# Design review: a minibinder against a thioredoxin family protein

The target was a thioredoxin family protein from Bdellovibrionales.

Target sequence: MADYKLVYFRGCPNYLPAEELLRSAGVKFESVCQDDLSNSDPLKNYSSPTLLINNKIVFGSEAVGGGCSMPLPSKEELLKILET

Starting binder sequence: SNLPFDEEIYRLAREHYEIAMAWRGSGSDKDRAAFKAAVKKYFPDADVNSERALERAYDGFVLNFEIALAEKNQ

Computed backbone of the complex, before any changes:
């Protein structure tokens, strides 16, 4: 079973759109709020939002200074990624 | 939505929406500066002198709030 994690911080204007994108694609996922993690947690090293599947980035990035990623993939683009 | 409602996410989304609406509505120097500051804070790679980048950020703030409001009203 693939492990889907959506990593975010609460103020990110792209988090809720990313959440809706994943729901529309019919995938089960865990949302991980970076604000609740310890400063040493490796999951704080990602931009928001970042989708990890089995700990690999599907969209998003490793953080370069924090901040919110733009843009998100379309639903069609996401579904193509998930098919591979 | 079956997800628990998050009051802080809603509060922040509403704040960003109000800043975006003020920029779109009045266009005053104060409202533009506040919007550009919010854009730079949340999208640090955005060129705040680019109208296209500002429009993308505006659309993001609006969409994020629309989703937050829909979840609040469930």
């Amino acid at each position: 079973m693939a492990d889907y994690k959506l990593v975010y911080f609460r103020g990110c204007p792209n988090y809720l759109p990313a959440e809706e994108l994943l729901r529309s694609a019919g995938v089960k996922f865990e949302s991980v709020c970076q604000d609740d993690l310890s400063n040493s947690d490796p999951l704080k090293n990602y931009s928001s939002p970042t989708l990890l599947i089995n700990n690999k980035i599907v969209f998003g990035s490793e953080a370069v200074g924090g901040g919110c990623s733009m843009p998100l993939p379309s639903k069609e683009e996401l579904l193509k990624i998930l098919e591979t | 939505s079956n997800l628990p409602f998050d009051e802080e996410i809603y509060r922040l989304a509403r704040e960003h929406y109000e800043i975006a609406m003020a920029w779109r509505g009045s266009g005053s120097d104060k409202d533009r500066a506040a919007f550009k500051a919010a854009v730079k804070k949340y999208f640090p790679d955005a060129d705040v002198n680019s109208e296209r980048a500002l429009e993308r950020a505006y659309d993001g703030f609006v969409l994020n709030f629309e989703i937050a409001l829909a979840e609040k009203n469930q």

All structures and binding effects described here were computed, not measured.

## 1. Binder positions 61 and 63

The binder mutations p.Phe61His and p.Leu63Ala were a large predicted loss for binding against the starting design, which remained the baseline. In helix 3, Phe61 had rested against the target's Pro13 and Leu63 against its Pro17. The mutant could not be placed reliably. A more polar ring and a shorter side chain may have covered those nonpolar prolines poorly.

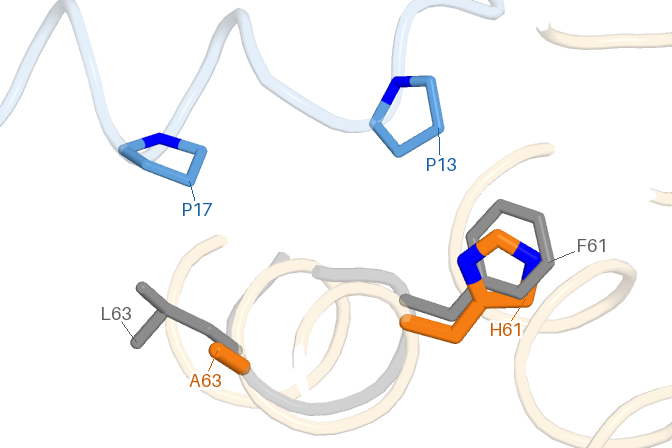
p.Phe61His and p.Leu63Ala near target Pro13 and Pro17, overlaid on the earlier pose, with old side chains gray, new ones orange and target residues blue. Each close-up shows one of several predicted models, with close polar atoms joined by dashes; the discussion ignores those that don't recur across predictions.

## 2. Binder positions 9 and 64

My read of the prediction for p.Ile9Phe with p.Asn64Lys was a large loss in affinity. Ile9 in helix 1 had nestled among the target's Tyr8, Arg10, Tyr15 and Leu16, while Asn64 in helix 3 met its Pro13, Leu16 and Pro17. No dependable pose emerged, perhaps because the larger replacements crowded these sites.

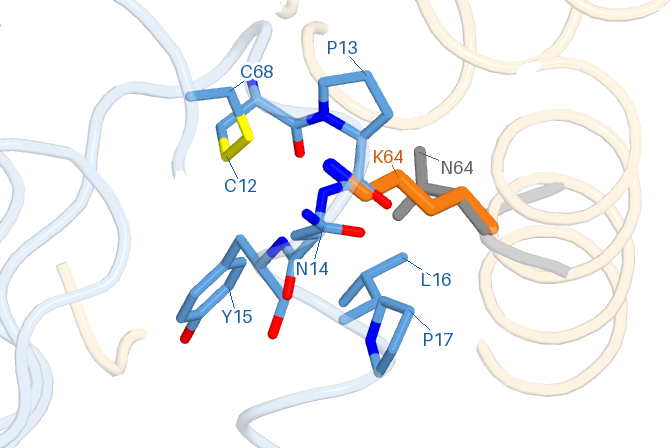
p.Asn64Lys overlaid on the earlier pose, near target Pro13, Leu16 and Pro17.

## 3. Binder positions 68 and 71

Under p.Ala68Arg and p.Glu71Asp, predicted affinity went down sharply. In helix 3, Ala68 had grazed the target's Leu16, and Glu71 had faced its similarly charged Glu19 and Glu20. Aspartate kept that negative charge, while arginine added bulk beside a hydrophobic residue. With the pose uncertain, neither could be singled out.

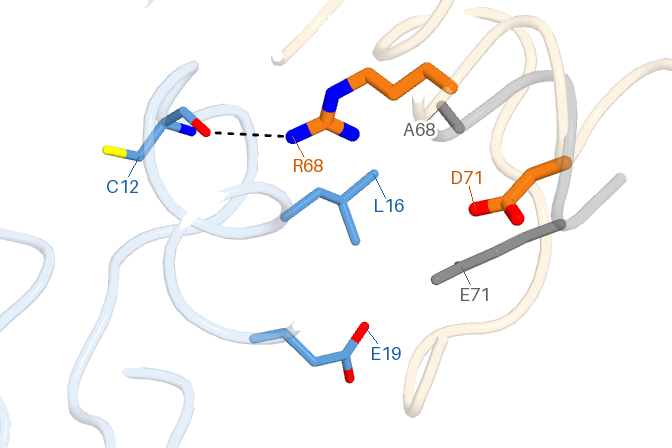
p.Glu71Asp and p.Ala68Arg with target Cys12, Leu16 and Glu19.

## 4. Binder positions 56, 57 and 67

Together, p.Arg56Leu, p.Ala57Ser and p.Ile67Val were a large computed loss for binding. Of these helix 3 residues, the first two had only brushed the target's Met70, whereas Ile67 lay against its Leu16 and Pro17. The shorter valine may have weakened that hydrophobic contact, but no trustworthy pose was available to show it.

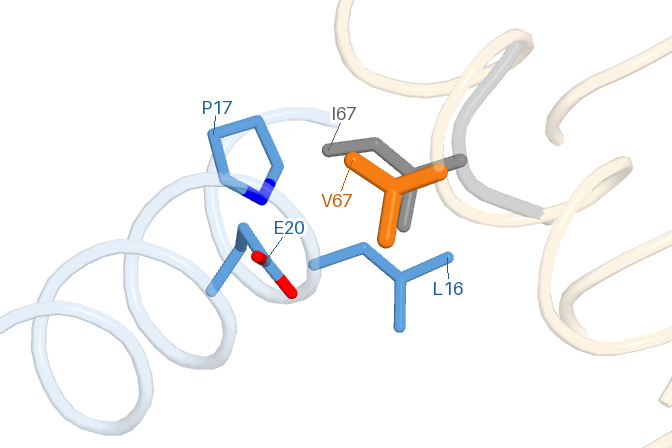
p.Ile67Val with target Leu16, Pro17 and Glu20.

## 5. Binder positions 30 and 71

I read p.Lys30Glu with p.Glu71Arg as a predicted gain in affinity, and this mutant became the baseline. Where Glu71 had set acid against acid, Arg71 formed salt bridges with the target's Glu19 and Glu20, albeit near its positive Arg23. That reversal was the likely cause, since position 30 in helix 2 had no lasting target contact in either form. The gain came despite binder Asp6 losing its salt bridge to target Arg10, and binder Asn64 its contact with target Leu16.

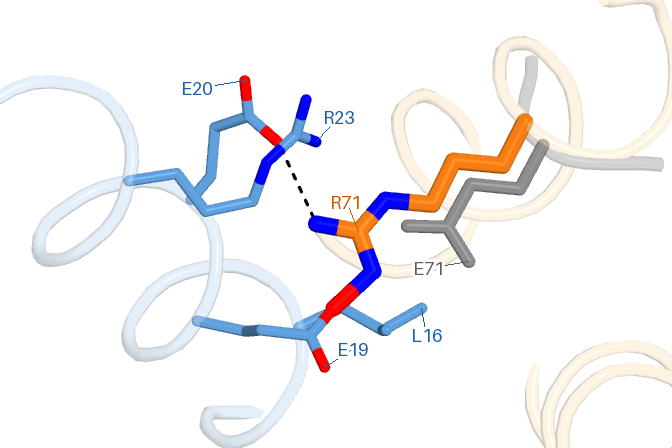
p.Glu71Arg with target Leu16, Glu19, Glu20 and Arg23.

## 6. Binder positions 16, 46 and 56

Under p.His16Gln, p.Ala46Val and p.Arg56Glu, modelled affinity went up, and all three were carried forward. His16 in helix 1 had simply leaned on the target's Gly11. Gln16 hydrogen-bonded to that glycine's backbone, a plausible benefit of its flexible amide. Loop position 46 stayed off the interface, and Glu56 just reached target Met70. Binder Asp6 regained target Arg10, and binder Asn64 settled against target Leu16 and Pro17, so the credit could not be assigned to one mutation.

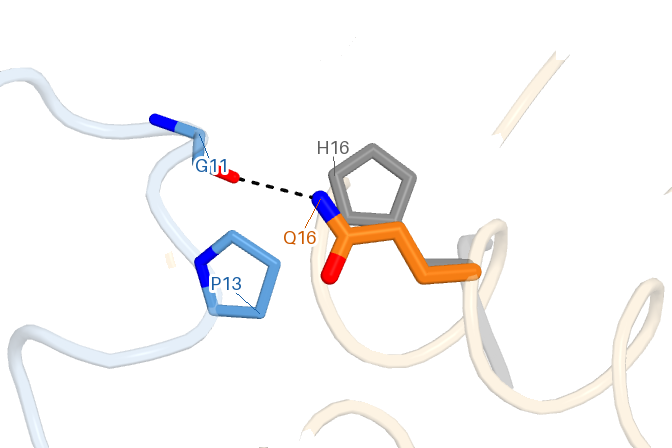
p.His16Gln with target Gly11 and Pro13.

## 7. Binder positions 45 and 60

The pair p.Asp45Lys and p.Gly60Arg was a predicted gain for binding and joined the baseline. Gly60 in helix 3 had scarcely reached the target's Pro13. Arg60 stretched along its Asn14 and Pro17, hydrogen-bonding to Asn14 and the Met70 backbone. Loop residue 45 went from no stable contact to skimming target Val64, so filling the space at 60 seemed the likelier contributor. Binder Gln16 also picked up target Pro13, and binder Phe43 added target Ser69.

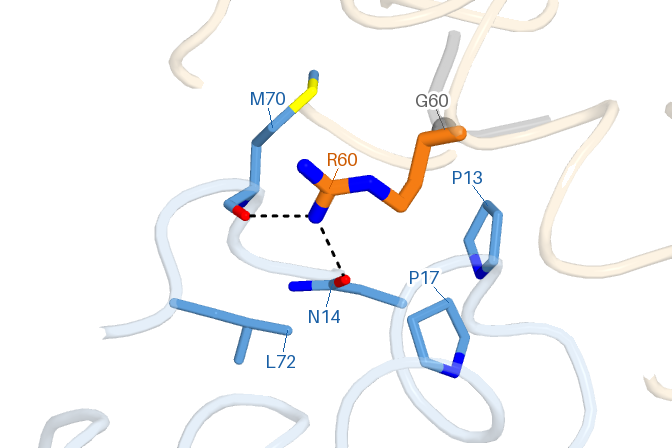
p.Gly60Arg with target Pro13, Asn14, Pro17, Met70 and Leu72.

## 8. Binder positions 16, 43 and 71

My reading of p.Gln16Thr, p.Phe43Trp and p.Arg71Ser was a steep loss in predicted affinity. The shorter Thr16 let go of the target's Gly11 and Pro13, and neutral Ser71 gave up its Glu19 and Glu20. Loop residue Trp43 kept most of phenylalanine's contacts and hydrogen-bonded to the backbone of target Cys68 and Ser69, evidently without compensating. Binder Arg60 and Asn64 both left target Pro17, and Asn64 also left target Leu16.

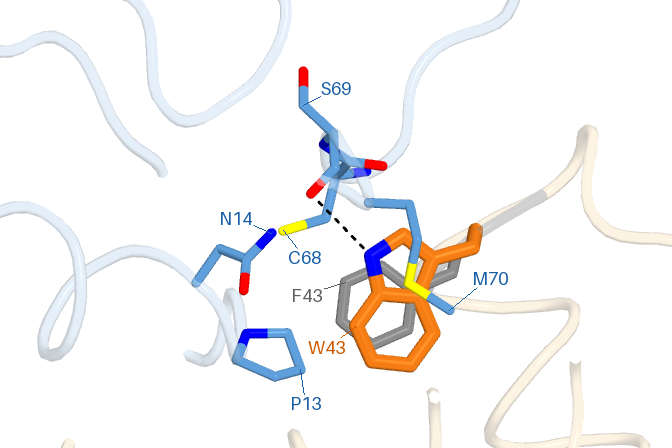
p.Phe43Trp with target Pro13, Cys68, Ser69 and Met70.

## 9. Binder positions 3, 8 and 9

Under p.Leu3Glu, p.Glu8Tyr and p.Ile9Gln, expected affinity fell heavily. In the baseline, loop residue Leu3 touched the target's Arg23, Glu8 in helix 1 lay along its Arg10, and Ile9 met its Arg10, Tyr15 and Leu16. The mutant's placement was unresolved. As with the earlier phenylalanine, replacing Ile9 may have spoiled a close aliphatic fit, though neither substitution was tested alone.

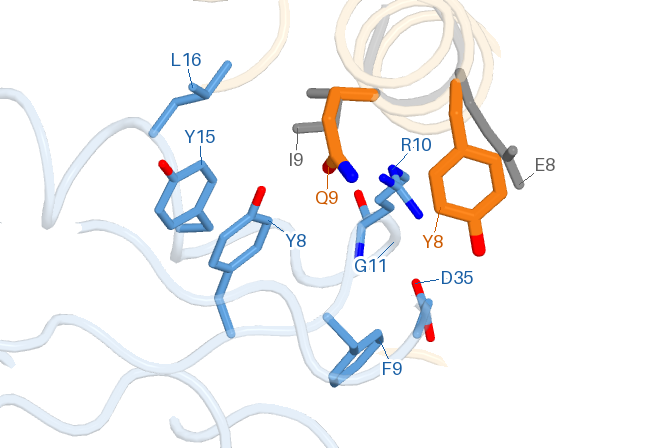
p.Ile9Gln and p.Glu8Tyr overlaid on the earlier pose, near target Arg10, Tyr15 and Leu16.

## 10. Binder positions 6 and 68

Combining p.Asp6Gln with p.Ala68Pro was a major predicted loss for binding. Glutamine removed the charge that had paired loop residue Asp6 with the target's Arg10. Proline, introduced beside target Leu16, lacks a backbone amide hydrogen and may have distorted helix 3. Both explanations stayed tentative without a credible pose.

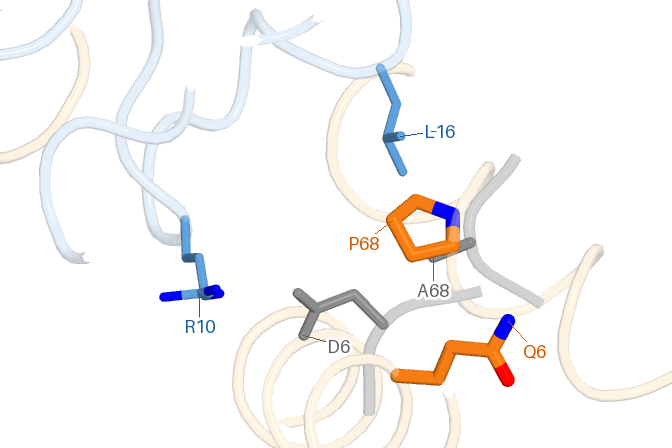
p.Asp6Gln and p.Ala68Pro overlaid on the earlier pose, with target Arg10 and Leu16.

## 11. Binder positions 3 and 43

I read p.Leu3Gln with p.Phe43Trp as a large loss in computed affinity. Position 3 exchanged the target's Arg23 for a hydrogen bond to its Tyr8 and contact with its Ser31. Trp43 retained target Pro13, Cys68 and Met70 but dropped Ser69. Binder Gln16 lost target Pro13, and binder Arg60 its bond to the target's Met70 backbone. Tryptophan had now accompanied two large losses, suggesting that its bulk disturbed neighboring contacts, although it was never isolated.

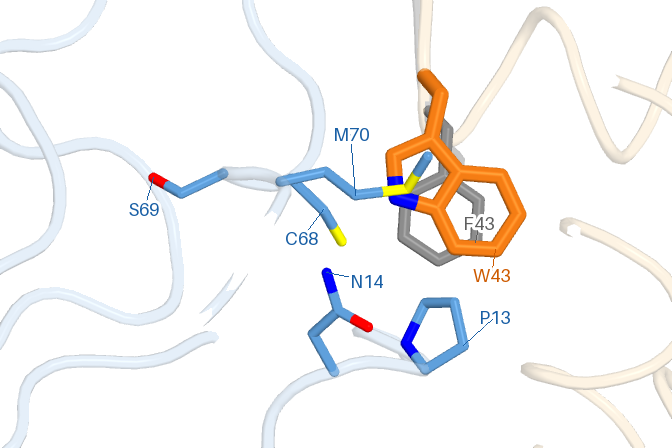
p.Phe43Trp with target Pro13, Asn14, Cys68, Ser69 and Met70.

## 12. Binder positions 57 and 61

Under p.Ala57Arg and p.Phe61Met, predicted affinity dropped steeply. Ala57 had sat at the edge of the target's Met70, and Phe61 against its Pro13. The models offered no convincing arrangement. Arginine may have been too large, or methionine, like histidine before it, may have been a poor substitute for a flat, nonpolar ring against proline.

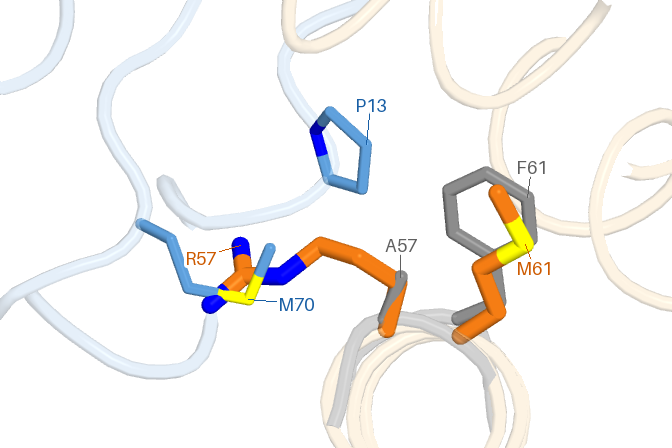
p.Ala57Arg and p.Phe61Met overlaid on the earlier pose, with target Pro13 and Met70.

## 13. Binder positions 44 and 56

The mutations p.Pro44Ala and p.Glu56Gly were a large modelled loss for binding. Ala44 kept proline's contact with the target's Gly67 and added a backbone-to-backbone hydrogen bond with its Cys68. However, Gly56 lost the slight contact with target Met70, binder Phe43 left target Cys68 and Ser69, and binder Gln16 left target Pro13. Both mutations increased backbone freedom, which may have loosened the loop and helix 3.

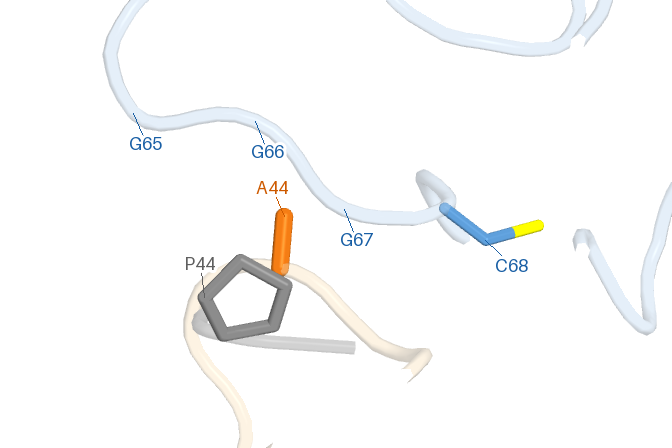
p.Pro44Ala with target Gly65, Gly66, Gly67 and Cys68.

## 14. Binder positions 6 and 12

My read on p.Asp6Phe with p.Leu12Ile was a large predicted loss in affinity. Phe6 gave up the salt bridge to the target's Arg10 and found no stable replacement. Leu12 in helix 1 had covered target Arg10 and Gly11, but Ile12, branching nearer the backbone, only grazed Gly11. The binder shifted, and its Arg60 left target Pro17. Weakening the hold around target Arg10 probably contributed.

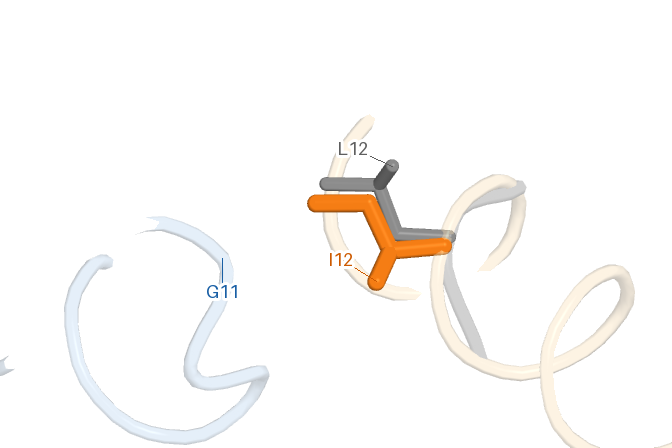
p.Leu12Ile with target Gly11, the old binder overlaid on the new pose.

## 15. Binder positions 56, 63 and 67

Under p.Glu56Trp, p.Leu63Ala and p.Ile67Leu, computed affinity went down. Leu67 preserved isoleucine's contacts with the target's Leu16, Pro17 and Glu20, but Ala63 hardly reached Pro17, and Trp56 traded a light touch on target Met70 for one on Asn14. Binder Gln16, Phe43 and Arg60 lost their packing against target Pro13, Met70 and Asn14, respectively. Thinner coverage of target Pro17 was one plausible cause, consistent with the first mutant.

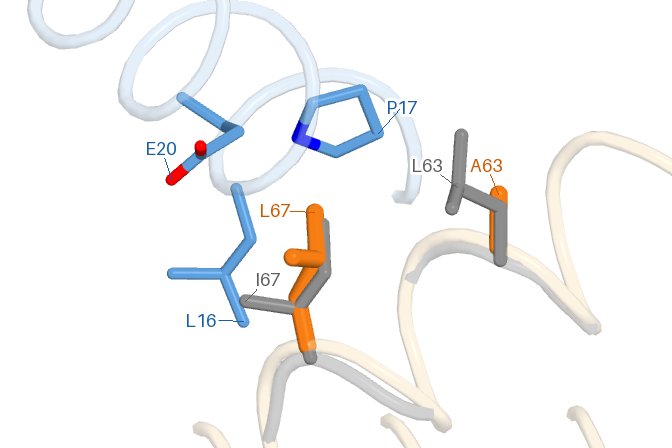
p.Ile67Leu and p.Leu63Ala with target Leu16, Pro17 and Glu20.

## 16. Binder positions 42 and 60

The pair p.Tyr42Met and p.Arg60Leu was predicted to be roughly binding-neutral, and the baseline stood. Met42 in helix 2 kept tyrosine's contacts with the target's Phe9, Gly11 and Pro13, along with the backbone hydrogen bond to its Cys68. Leu60 lay against target Asn14 and Met70, without arginine's hydrogen bonds or reach to Pro17, and binder Gln16 slipped off target Pro13. Unless the mutations offset each other, occupying position 60 mattered more than hydrogen bonding from it.

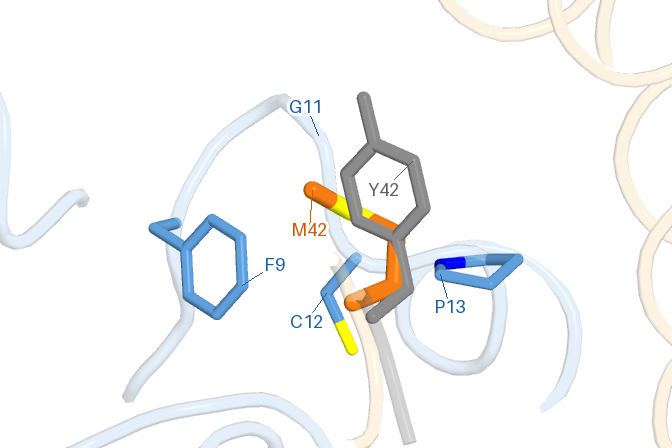
p.Tyr42Met with target Phe9, Gly11, Cys12 and Pro13.

## The best design

Mutant 7 was the best overall, with a confidently modelled interface and far better predicted binding than the starting design. It carried p.His16Gln, p.Lys30Glu, p.Asp45Lys, p.Ala46Val, p.Arg56Glu, p.Gly60Arg and p.Glu71Arg.

Final binder sequence: SNLPFDEEIYRLAREQYEIAMAWRGSGSDEDRAAFKAAVKKYFPKVDVNSERALEEAYDRFVLNFEIALARKNQ

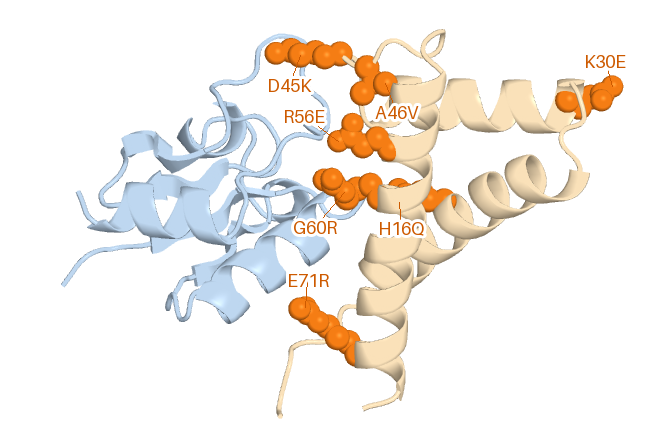
The whole final complex, target pale blue and binder pale orange, with side chains that differ from the start as orange spheres.

## What this target wants from a binder

Because every mutant combined mutations, these preferences remained inferences. The predictions favored nonpolar coverage of the target's Pro13, Leu16 and Pro17, supplied by binder Ile9, Phe43, Phe61, Leu63 and Ile67, with Asn64 fitting alongside. Binder Leu12 covered target Arg10 and Gly11, while Pro44 met target Gly67. Tyrosine or methionine at binder position 42 maintained the same contacts, including the backbone bond to target Cys68.

Around that core, the models favored complementary charges: binder Arg71 opposite target Glu19 and Glu20, and binder Asp6 opposite target Arg10. They also favored binder Gln16 reaching the target's Gly11 backbone, and a substantial side chain at binder position 60, arginine or possibly leucine, beside target Asn14 and Met70.

The predictions argued against an acid or serine at binder position 71, shortening residues 16, 63 or 67, replacing Ile9 or Phe61, and enlarging Phe43 to tryptophan. Arginine at 57 or 68, proline at 68 and extra flexibility at 44 and 56 also accompanied predicted losses. A new hydrogen bond was no assurance of better predicted binding when surrounding contacts fell away.